Scientist: The site centres on a methionine at the end of a helix, just before a short glycine-cysteine loop, in the flagellar export chaperone FlgN from Planctomycetota.

The target sequence is: MTPARMDSKVDALVAALDEDIRHTESTLSQLDALRGLIIKRDDAALEELLHGLKQEAESRAAAARRREAIRKDLADEMGCDLGAMTLSALKDALSGPRRQAVADRQMRLRSLIDHLKREYALTSALVADCARFNRSLMRAFFGLDAKGQTTYSARGAARHQADAALVNLHY

The starting nanobody is: DVQLVESGGGLVQPGGSLRLSCAASESIFSNKANAWYRQGPGEQRELVAVIMRYGSTNYADSVKGRFTISRDNAKNMVYLLMSNLRPEDTAVYYCNRFDAPPWGQGTQVTVSS

In silico complex, binder last:
Amino acid sequence: MTPARMDSKVDALVAALDEDIRHTESTLSQLDALRGLIIKRDDAALEELLHGLKQEAESRAAAARRREAIRKDLADEMGCDLGAMTLSALKDALSGPRRQAVADRQMRLRSLIDHLKREYALTSALVADCARFNRSLMRAFFGLDAKGQTTYSARGAARHQADAALVNLHY
Amino acid sequence: DVQLVESGGGLVQPGGSLRLSCAASESIFSNKANAWYRQGPGEQRELVAVIMRYGSTNYADSVKGRFTISRDNAKNMVYLLMSNLRPEDTAVYYCNRFDAPPWGQGTQVTVSS
């Protein structure tokens, strides 16, 4: 396989990682806005924002599928097991500007995902506290990425809901 | 399961050469990536060289121009030719199918005057 073909796939992966970064930044912004609307008890604005969060989650899932297809192609071209094709492994096998491009996105995404976990936990706690008496808000927020039942404690709820969709990425 | 046995290490003076060999208990196809890693005392394992599915290679900057990875598909062997060895090349060297378990015991290379 020519180096130019692999280079093209790495460039496509970097573009997909930039898309993941954009989606994660958007989700953080929406969580910040959501907390404000909960405090104000603006039900109409809250419903609209929750719809936007659902749309963003769907877009993020679609982007994740595209990224995974690129990762599979890279594993095939290199001749390694799919499970071994991590960003760390790819970075180590690259040199020059492409190594740096992958490394930069990996570092950015790790930082963003850590931030997202903290913000989702804070938002989940606020939602649970405010929704002691508002069952509809509980179903809307905690149903964004789960079918049926949600199991959580104040400190664990974020993992079951958003973590399955938002933070279950291979970085 | 695939078992990997590294050999060819030893004590060598600076500027010397060694050829490391990697044997596998099962066939490793030429259509797979194979790599050499090394781990010095107290350090994390680092990639030294990789030979990819179709024969292209890449090397760590620290060994580029001095080390050569190759494979012999007929013998199911992977090699690392190390030339112009330096004290900082002292490590346990491992072969692997590109950062995938299982790992062998490795072969010690010591570069010392």

How do they meet, numbering sequentially along each chain?

Colleague: Every structure and binding outcome here is a computational prediction, not a measurement. That methionine is the target's Met78. The binder's Phe98 rests against it and the target's Cys80, Ala89 and Ala93, while binder Met52 touches target Met6 and Met78. Binder Ala33, Arg53 and Asn58 hydrogen-bond to the target's backbone. Mutations are all in the nanobody, and each variant is compared with the baseline, the best design so far.

Scientist: What is the expected effect of Ala33Phe on binding?

Colleague: It is expected to diminish binding sharply. Ala33, in CDR1, makes a backbone hydrogen bond with the target's Gly79, and with phenylalanine no reliable complex emerges. Backbones this close probably leave no room for a ring.

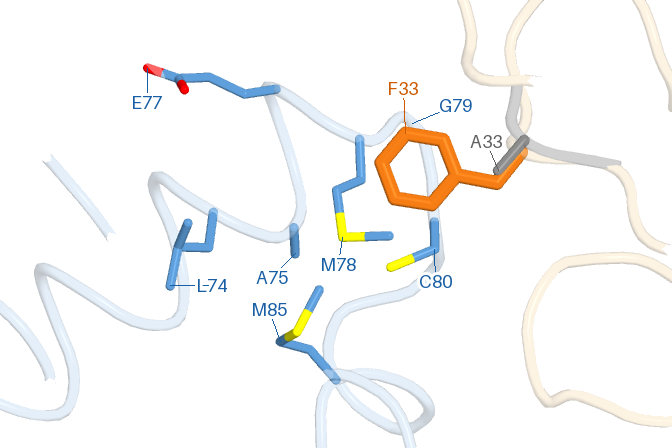
Ala33Phe overlaid on the earlier pose near Met78, Gly79 and Cys80, with the old side chain gray, the new one orange and target residues blue. Only one of the repeated predictions is pictured each time, with dashes for its possible hydrogen bonds; only those that persist from model to model count as bonds in the text.

Scientist: Is Lys32Arg worth synthesizing for tighter binding?

Colleague: Yes, it is predicted to bind better and becomes the baseline. Lys32 only grazes the target's Met78 and Gly79, whereas arginine forms a salt bridge with its Asp81. The broad guanidinium group probably reaches the carboxylate more easily, outweighing binder Met52's lost contact with target Met6.

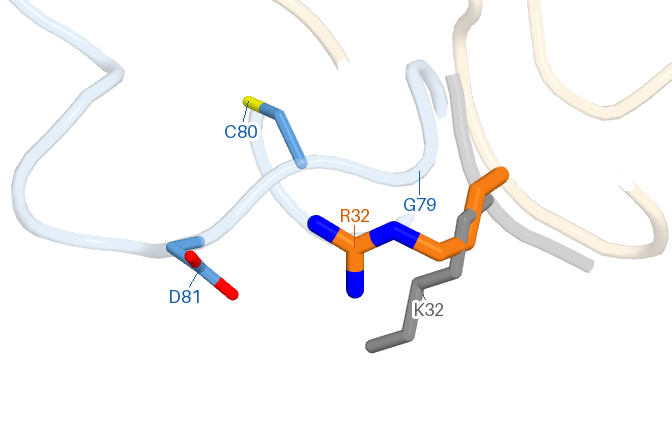
Lys32Arg beside the target's Gly79, Cys80 and Asp81.

Scientist: Phe98Glu: gain, loss, or wash?

Colleague: A large predicted loss. Phe98, in CDR3, covers the target's Met78, Cys80, Ala89 and Ala93, and the variant has no dependable binding mode. Putting a charge against that nonpolar patch likely costs hydration with nothing in return.

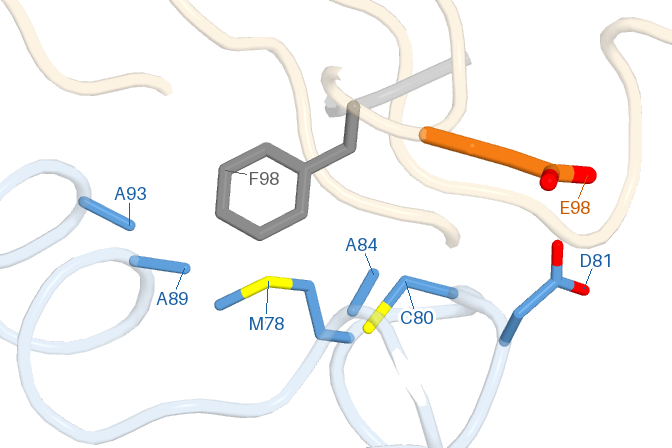
Phe98Glu overlaid on the earlier pose among the target's Met78, Cys80, Ala89 and Ala93.

Scientist: What should Ser56Ile do to binding?

Colleague: It is expected to have essentially no effect, so serine stays. Ser56, in CDR2, brushes the target's Pro3. Isoleucine lies against Thr2 and Pro3, and binder Met52 regains target Met6. Contacts with the chain's possibly mobile end may be worth little.

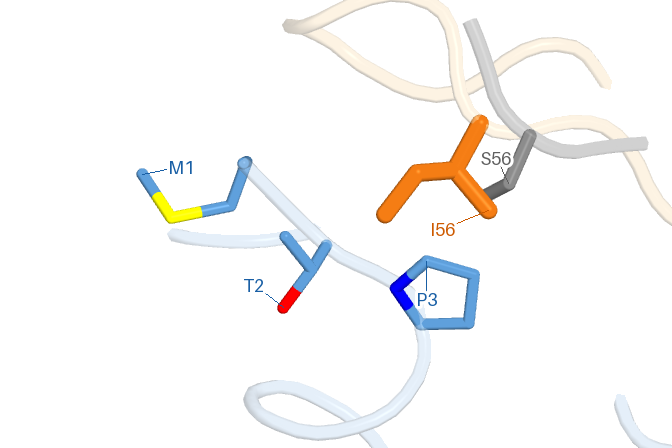
Ser56Ile next to the target's Met1, Thr2 and Pro3.

Scientist: Would Ala33Ser be worth making?

Colleague: No, it is predicted to bind worse. In the baseline, Ala33 makes backbone hydrogen bonds with the target's Met78 and Gly79 and nestles against Met78. Serine keeps the Met78 backbone bond and adds another to it, while binder Arg53 gains contact with Met78. But the Gly79 bond and alanine's packing go, suggesting that even a hydroxyl disturbs this close fit.

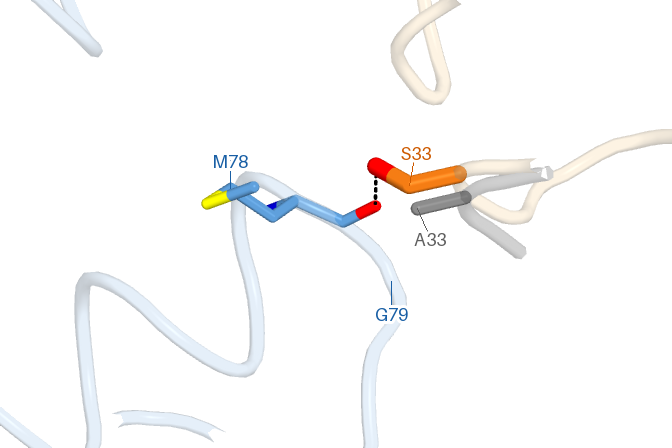
Ala33Ser beside the target's Met78 and Gly79.

Scientist: Is Arg32Lys/Tyr54Gly/Phe98Trp a gain, a loss, or a wash?

Colleague: A heavy predicted loss, with no convincing complex. It gives up the arginine paired with the target's Asp81, removes a tyrosine touching its Met1, and enlarges the ring on the nonpolar patch. The starting design docks with Lys32, so that reversal alone is an unlikely explanation, but the effects cannot be separated.

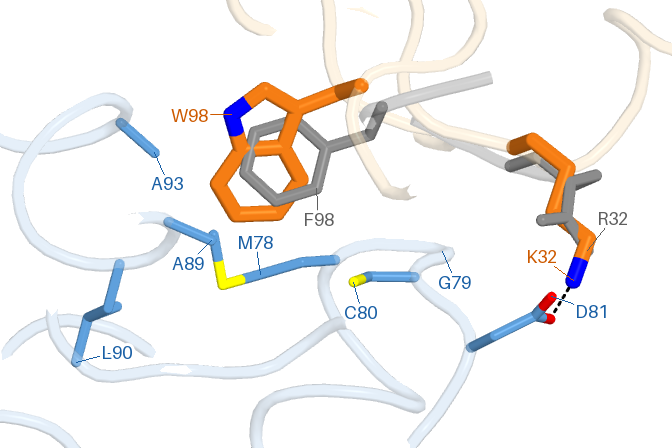
Phe98Trp and Arg32Lys near the target's Met78, Cys80, Asp81 and Ala93.

Scientist: What do you expect from Ser56Gly/Asn58Ser/Phe98Ile?

Colleague: Much weaker predicted binding, with no settled pose. Ser56 has little contact to lose, but Asn58, also in CDR2, hydrogen-bonds to the target's Ser95 and the backbone of Ala93 and Leu94. Serine may fall short of those partners, and isoleucine may cover the patch poorly. Either could be responsible.

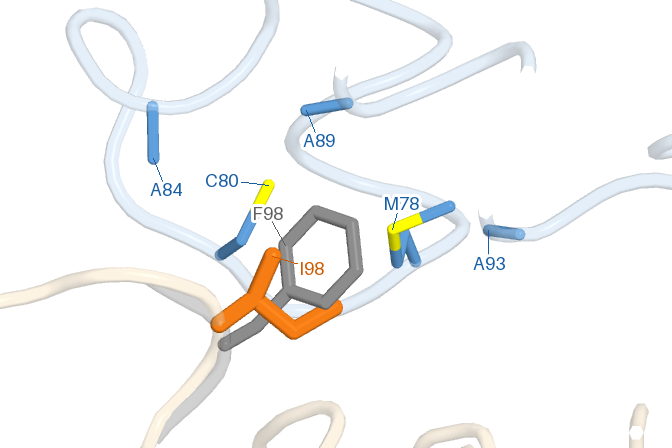
Phe98Ile overlaid on the earlier pose near the target's Met78, Cys80, Ala89 and Ala93.

Scientist: Does Val50Phe merit synthesis?

Colleague: No, it is expected to bind far worse. Val50, in CDR2, sits against the target's Ala93, and the model cannot place the variant with confidence. A ring presumably overfills a space that valine already occupies.

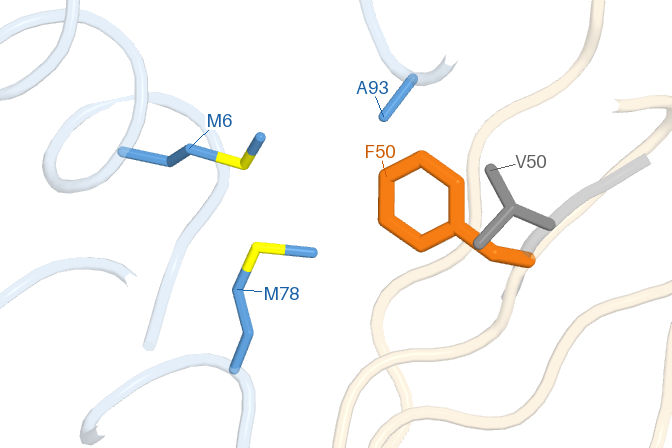
Val50Phe near the target's Met6, Met78 and Ala93.

Scientist: Gain, loss, or wash for Arg32Thr?

Colleague: A large computed loss, without a trustworthy pose. Threonine is short and neutral, so it cannot replace the salt bridge to the target's Asp81. Yet lysine supports a complex without that bridge, so length or positive charge may matter in its own right.

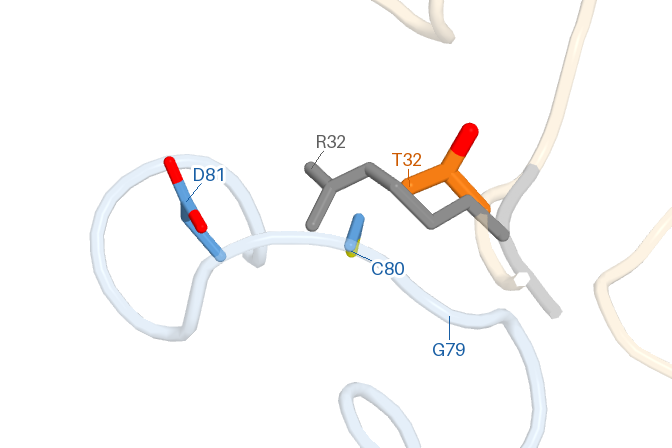
Arg32Thr beside the target's Gly79, Cys80 and Asp81.

Scientist: How should Phe98Leu affect binding?

Colleague: It is expected to weaken binding greatly, and the docking becomes uncertain. Leucine is nonpolar too, so greasiness alone seems insufficient. Spanning the target's Met78, Cys80, Ala89 and Ala93 probably takes phenylalanine's broad, flat face.

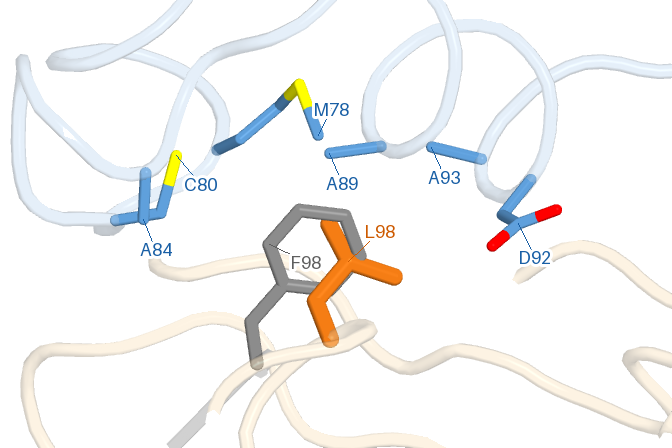
Phe98Leu among the target's Met78, Cys80, Ala89 and Ala93.

Scientist: Is Arg53Tyr a good candidate to make?

Colleague: No, predicted binding is far worse, with no credible arrangement. Arg53, in CDR2, hydrogen-bonds to the backbone of the target's Asp76 and Met78 and lies over Gly79. A flexible, positive side chain likely suits this acidic helix end, with its exposed carbonyls, better than a stiff, neutral ring.

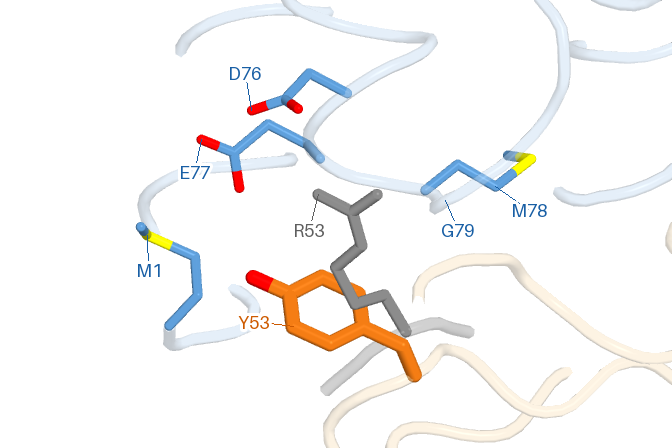
Arg53Tyr overlaid on the earlier pose by the target's Asp76, Glu77, Met78 and Gly79.

Scientist: And Asn58Met: gain, loss, or wash?

Colleague: A major predicted loss, leaving no well-defined complex. Methionine cannot reproduce the amide's hydrogen bonding to the target's Ala93, Leu94 and Ser95. That stretch apparently needs a compact polar partner.

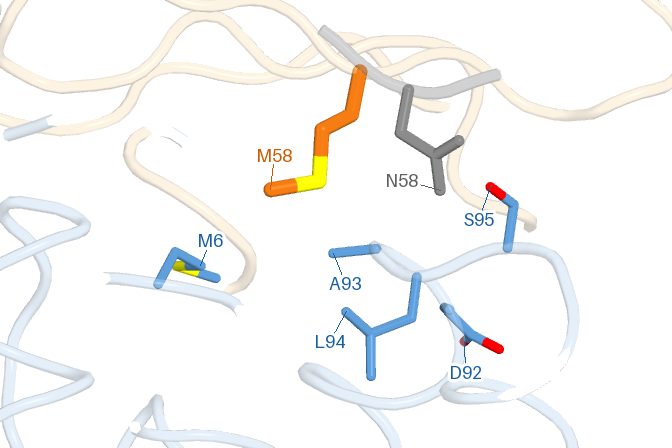
Asn58Met beside the target's Ala93, Leu94 and Ser95.

Scientist: What is the likely effect of Tyr54Arg/Asn58Lys/Phe98Val?

Colleague: Binding is expected to fall steeply, and no firm pose emerges. The tyrosine on the target's Met1, the amide by its Ser95 and the ring on its nonpolar patch all go together. Valine is even smaller than leucine, making it a plausible culprit, but this variant cannot isolate it.

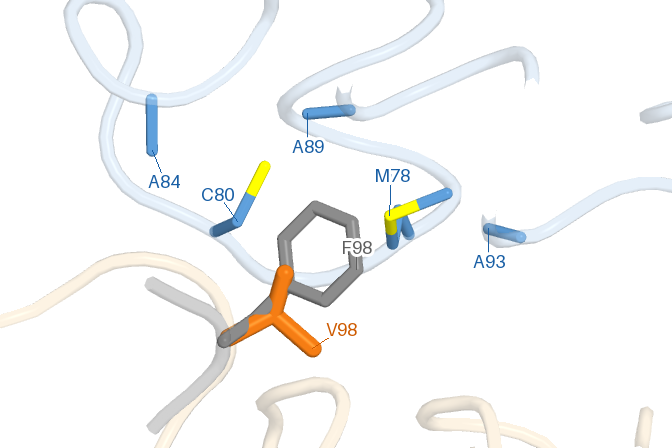
Phe98Val overlaid on the earlier pose near the target's Met78, Cys80, Ala89 and Ala93.

Scientist: Should Arg53His/Asn58Met/Ala100Tyr be synthesized?

Colleague: No, it is predicted to bind much worse, and its placement is unreliable. Asn58Met does that on its own. Histidine also shortens the side chain reaching the target's Asp76, and tyrosine adds bulk where Ala100, in CDR3, just skims its Asp81. Their separate effects remain unknown.

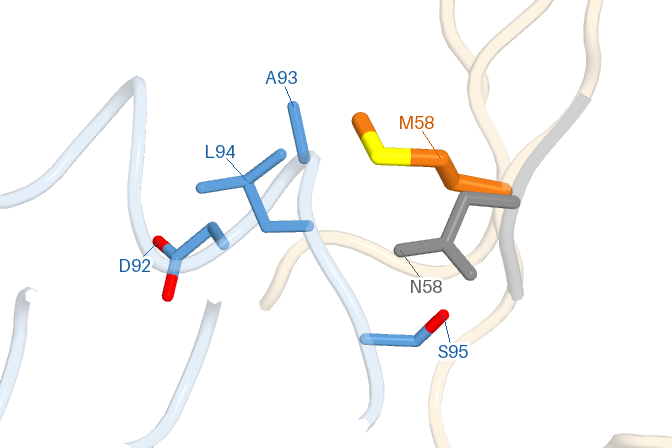
Asn58Met overlaid on the earlier pose beside the target's Asp92, Ala93, Leu94 and Ser95.

Scientist: Does Asp99Asn come out as a gain, a loss, or a wash?

Colleague: A predicted gain, and it joins Arg32 in the baseline. Asp99, in CDR3, hardly meets the target's Ala84. Asparagine hydrogen-bonds to that residue's backbone and leans on Ala89, while the binder's framework Leu47 gains contact with target Ala93. An amide can donate a hydrogen bond where a carboxylate cannot, and dropping the charge probably suits this acidic neighbourhood.

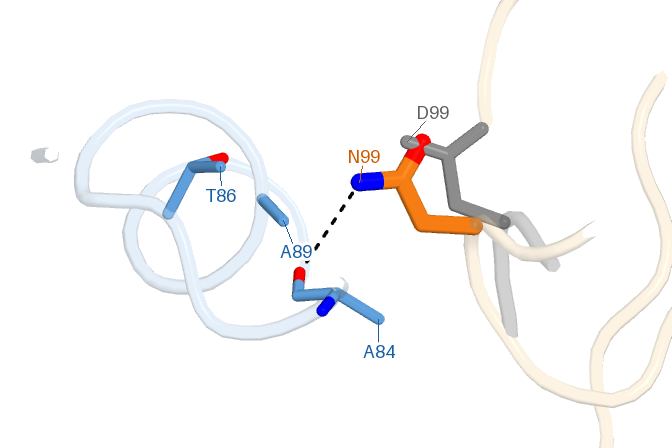
Asp99Asn near the target's Ala84, Thr86 and Ala89.

Scientist: What is the expected effect of Met52Phe/Arg53Lys/Tyr54Ala?

Colleague: It is expected to enhance binding, and all three mutations enter the baseline. In CDR2, Met52 touches only the target's Met78, whereas phenylalanine also reaches Met6 and Ala93. Lys53 keeps the backbone bonds and Gly79 contact, but loses a salt bridge that Arg53 has by now formed with target Asp76. Tyr54 only grazes target Glu77, and alanine makes no lasting contact. Binder Ala33 and Asn58 lose packing on Met78 and Ala93, respectively. Fuller nonpolar coverage may explain the gain, though no single mutation can take the credit.

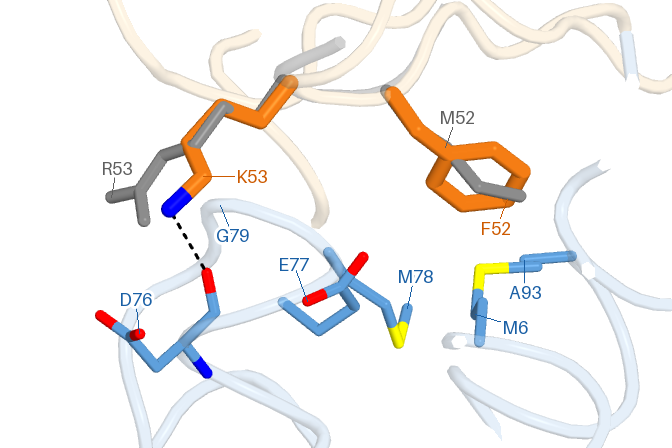
Arg53Lys and Met52Phe near the target's Met6, Asp76, Met78 and Ala93.

Scientist: Is Lys53Asp/Asn58Asp/Phe98Tyr worth making?

Colleague: No, it is predicted to bind far worse, with no clear docking. Aspartate at 53 would face the target's acidic Asp76 and Glu77. At 58 it removes the side-chain donor near the target's Ala93 and Ser95, and Tyr98 brings a hydroxyl to the nonpolar patch. Any of these could contribute.

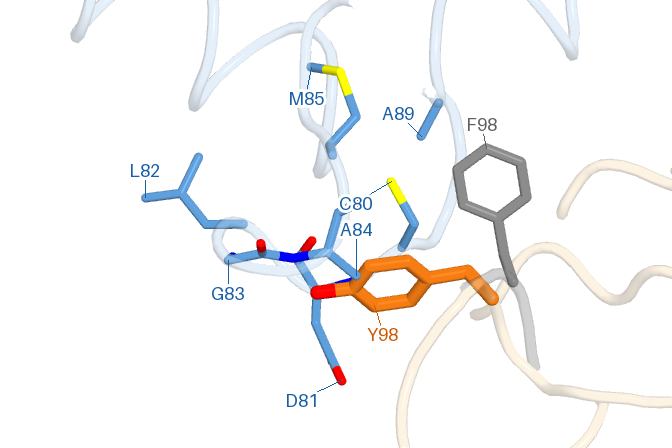
Phe98Tyr overlaid on the earlier pose near the target's Cys80, Ala84, Met85 and Ala89.

Scientist: Phe52Tyr: gain, loss, or wash?

Colleague: A large predicted loss, although a complex still forms. Tyrosine keeps the target's Met6 and Met78 and hydrogen-bonds to the backbone of Ala93, but both it and binder Val50 lose their packing on Ala93. The hydroxyl may wedge that spot open, though these contact changes only partly explain so steep a drop.

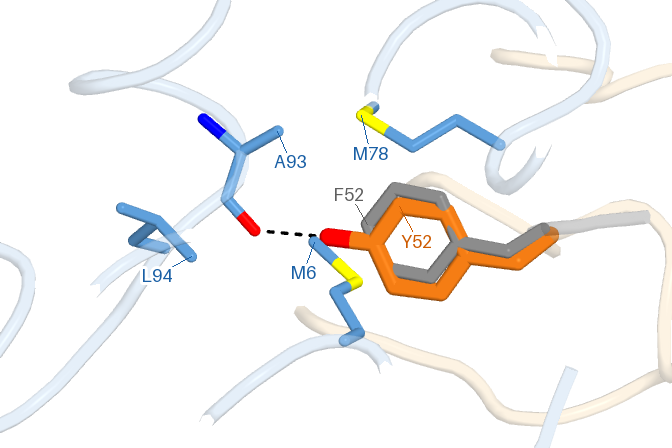
Phe52Tyr among the target's Met6, Met78, Ala93 and Leu94.

Scientist: Which design is best overall?

Colleague: The one carrying Lys32Arg/Met52Phe/Arg53Lys/Tyr54Ala/Asp99Asn. It is predicted to bind far better than the start, with a confidently modelled interface.

Its sequence is: DVQLVESGGGLVQPGGSLRLSCAASESIFSNRANAWYRQGPGEQRELVAVIFKAGSTNYADSVKGRFTISRDNAKNMVYLLMSNLRPEDTAVYYCNRFNAPPWGQGTQVTVSS

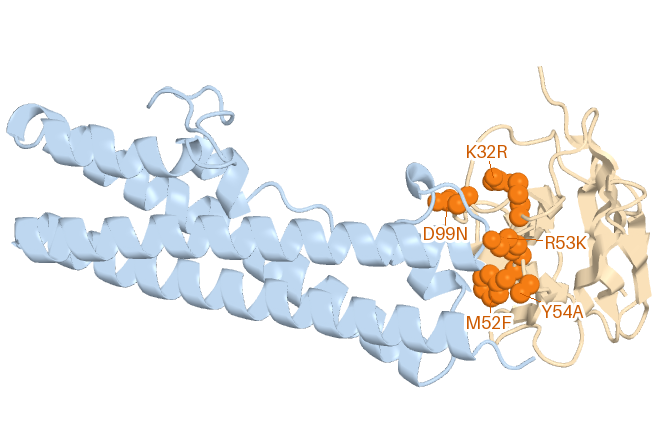
The whole final complex, with the target pale blue, the binder pale orange and side chains that differ from the start as orange spheres.

Scientist: So what does this target want from a binder?

Colleague: The predictions favor nonpolar cover over the target's Met6, Met78, Cys80, Ala89 and Ala93, supplied by the binder's Phe98 and Phe52, with Val50 and Leu47 alongside. Around that core they favor Arg32 pairing with target Asp81, a flexible positive residue at 53 by target Asp76, and a small Ala33 against target Gly79. Asparagines at 58 and 99 supply hydrogen bonds to the target's backbone at Ala93 and Ala84. Binder position 54 can do without its ring, at least in combination, and extra packing from 56 brings no clear benefit.

They argue against bulk at binder positions 33 and 50, a hydroxyl at 33 or 52, a short neutral residue at 32, an aromatic ring at 53, a nonpolar side chain at 58, and replacing Phe98 with something charged or smaller.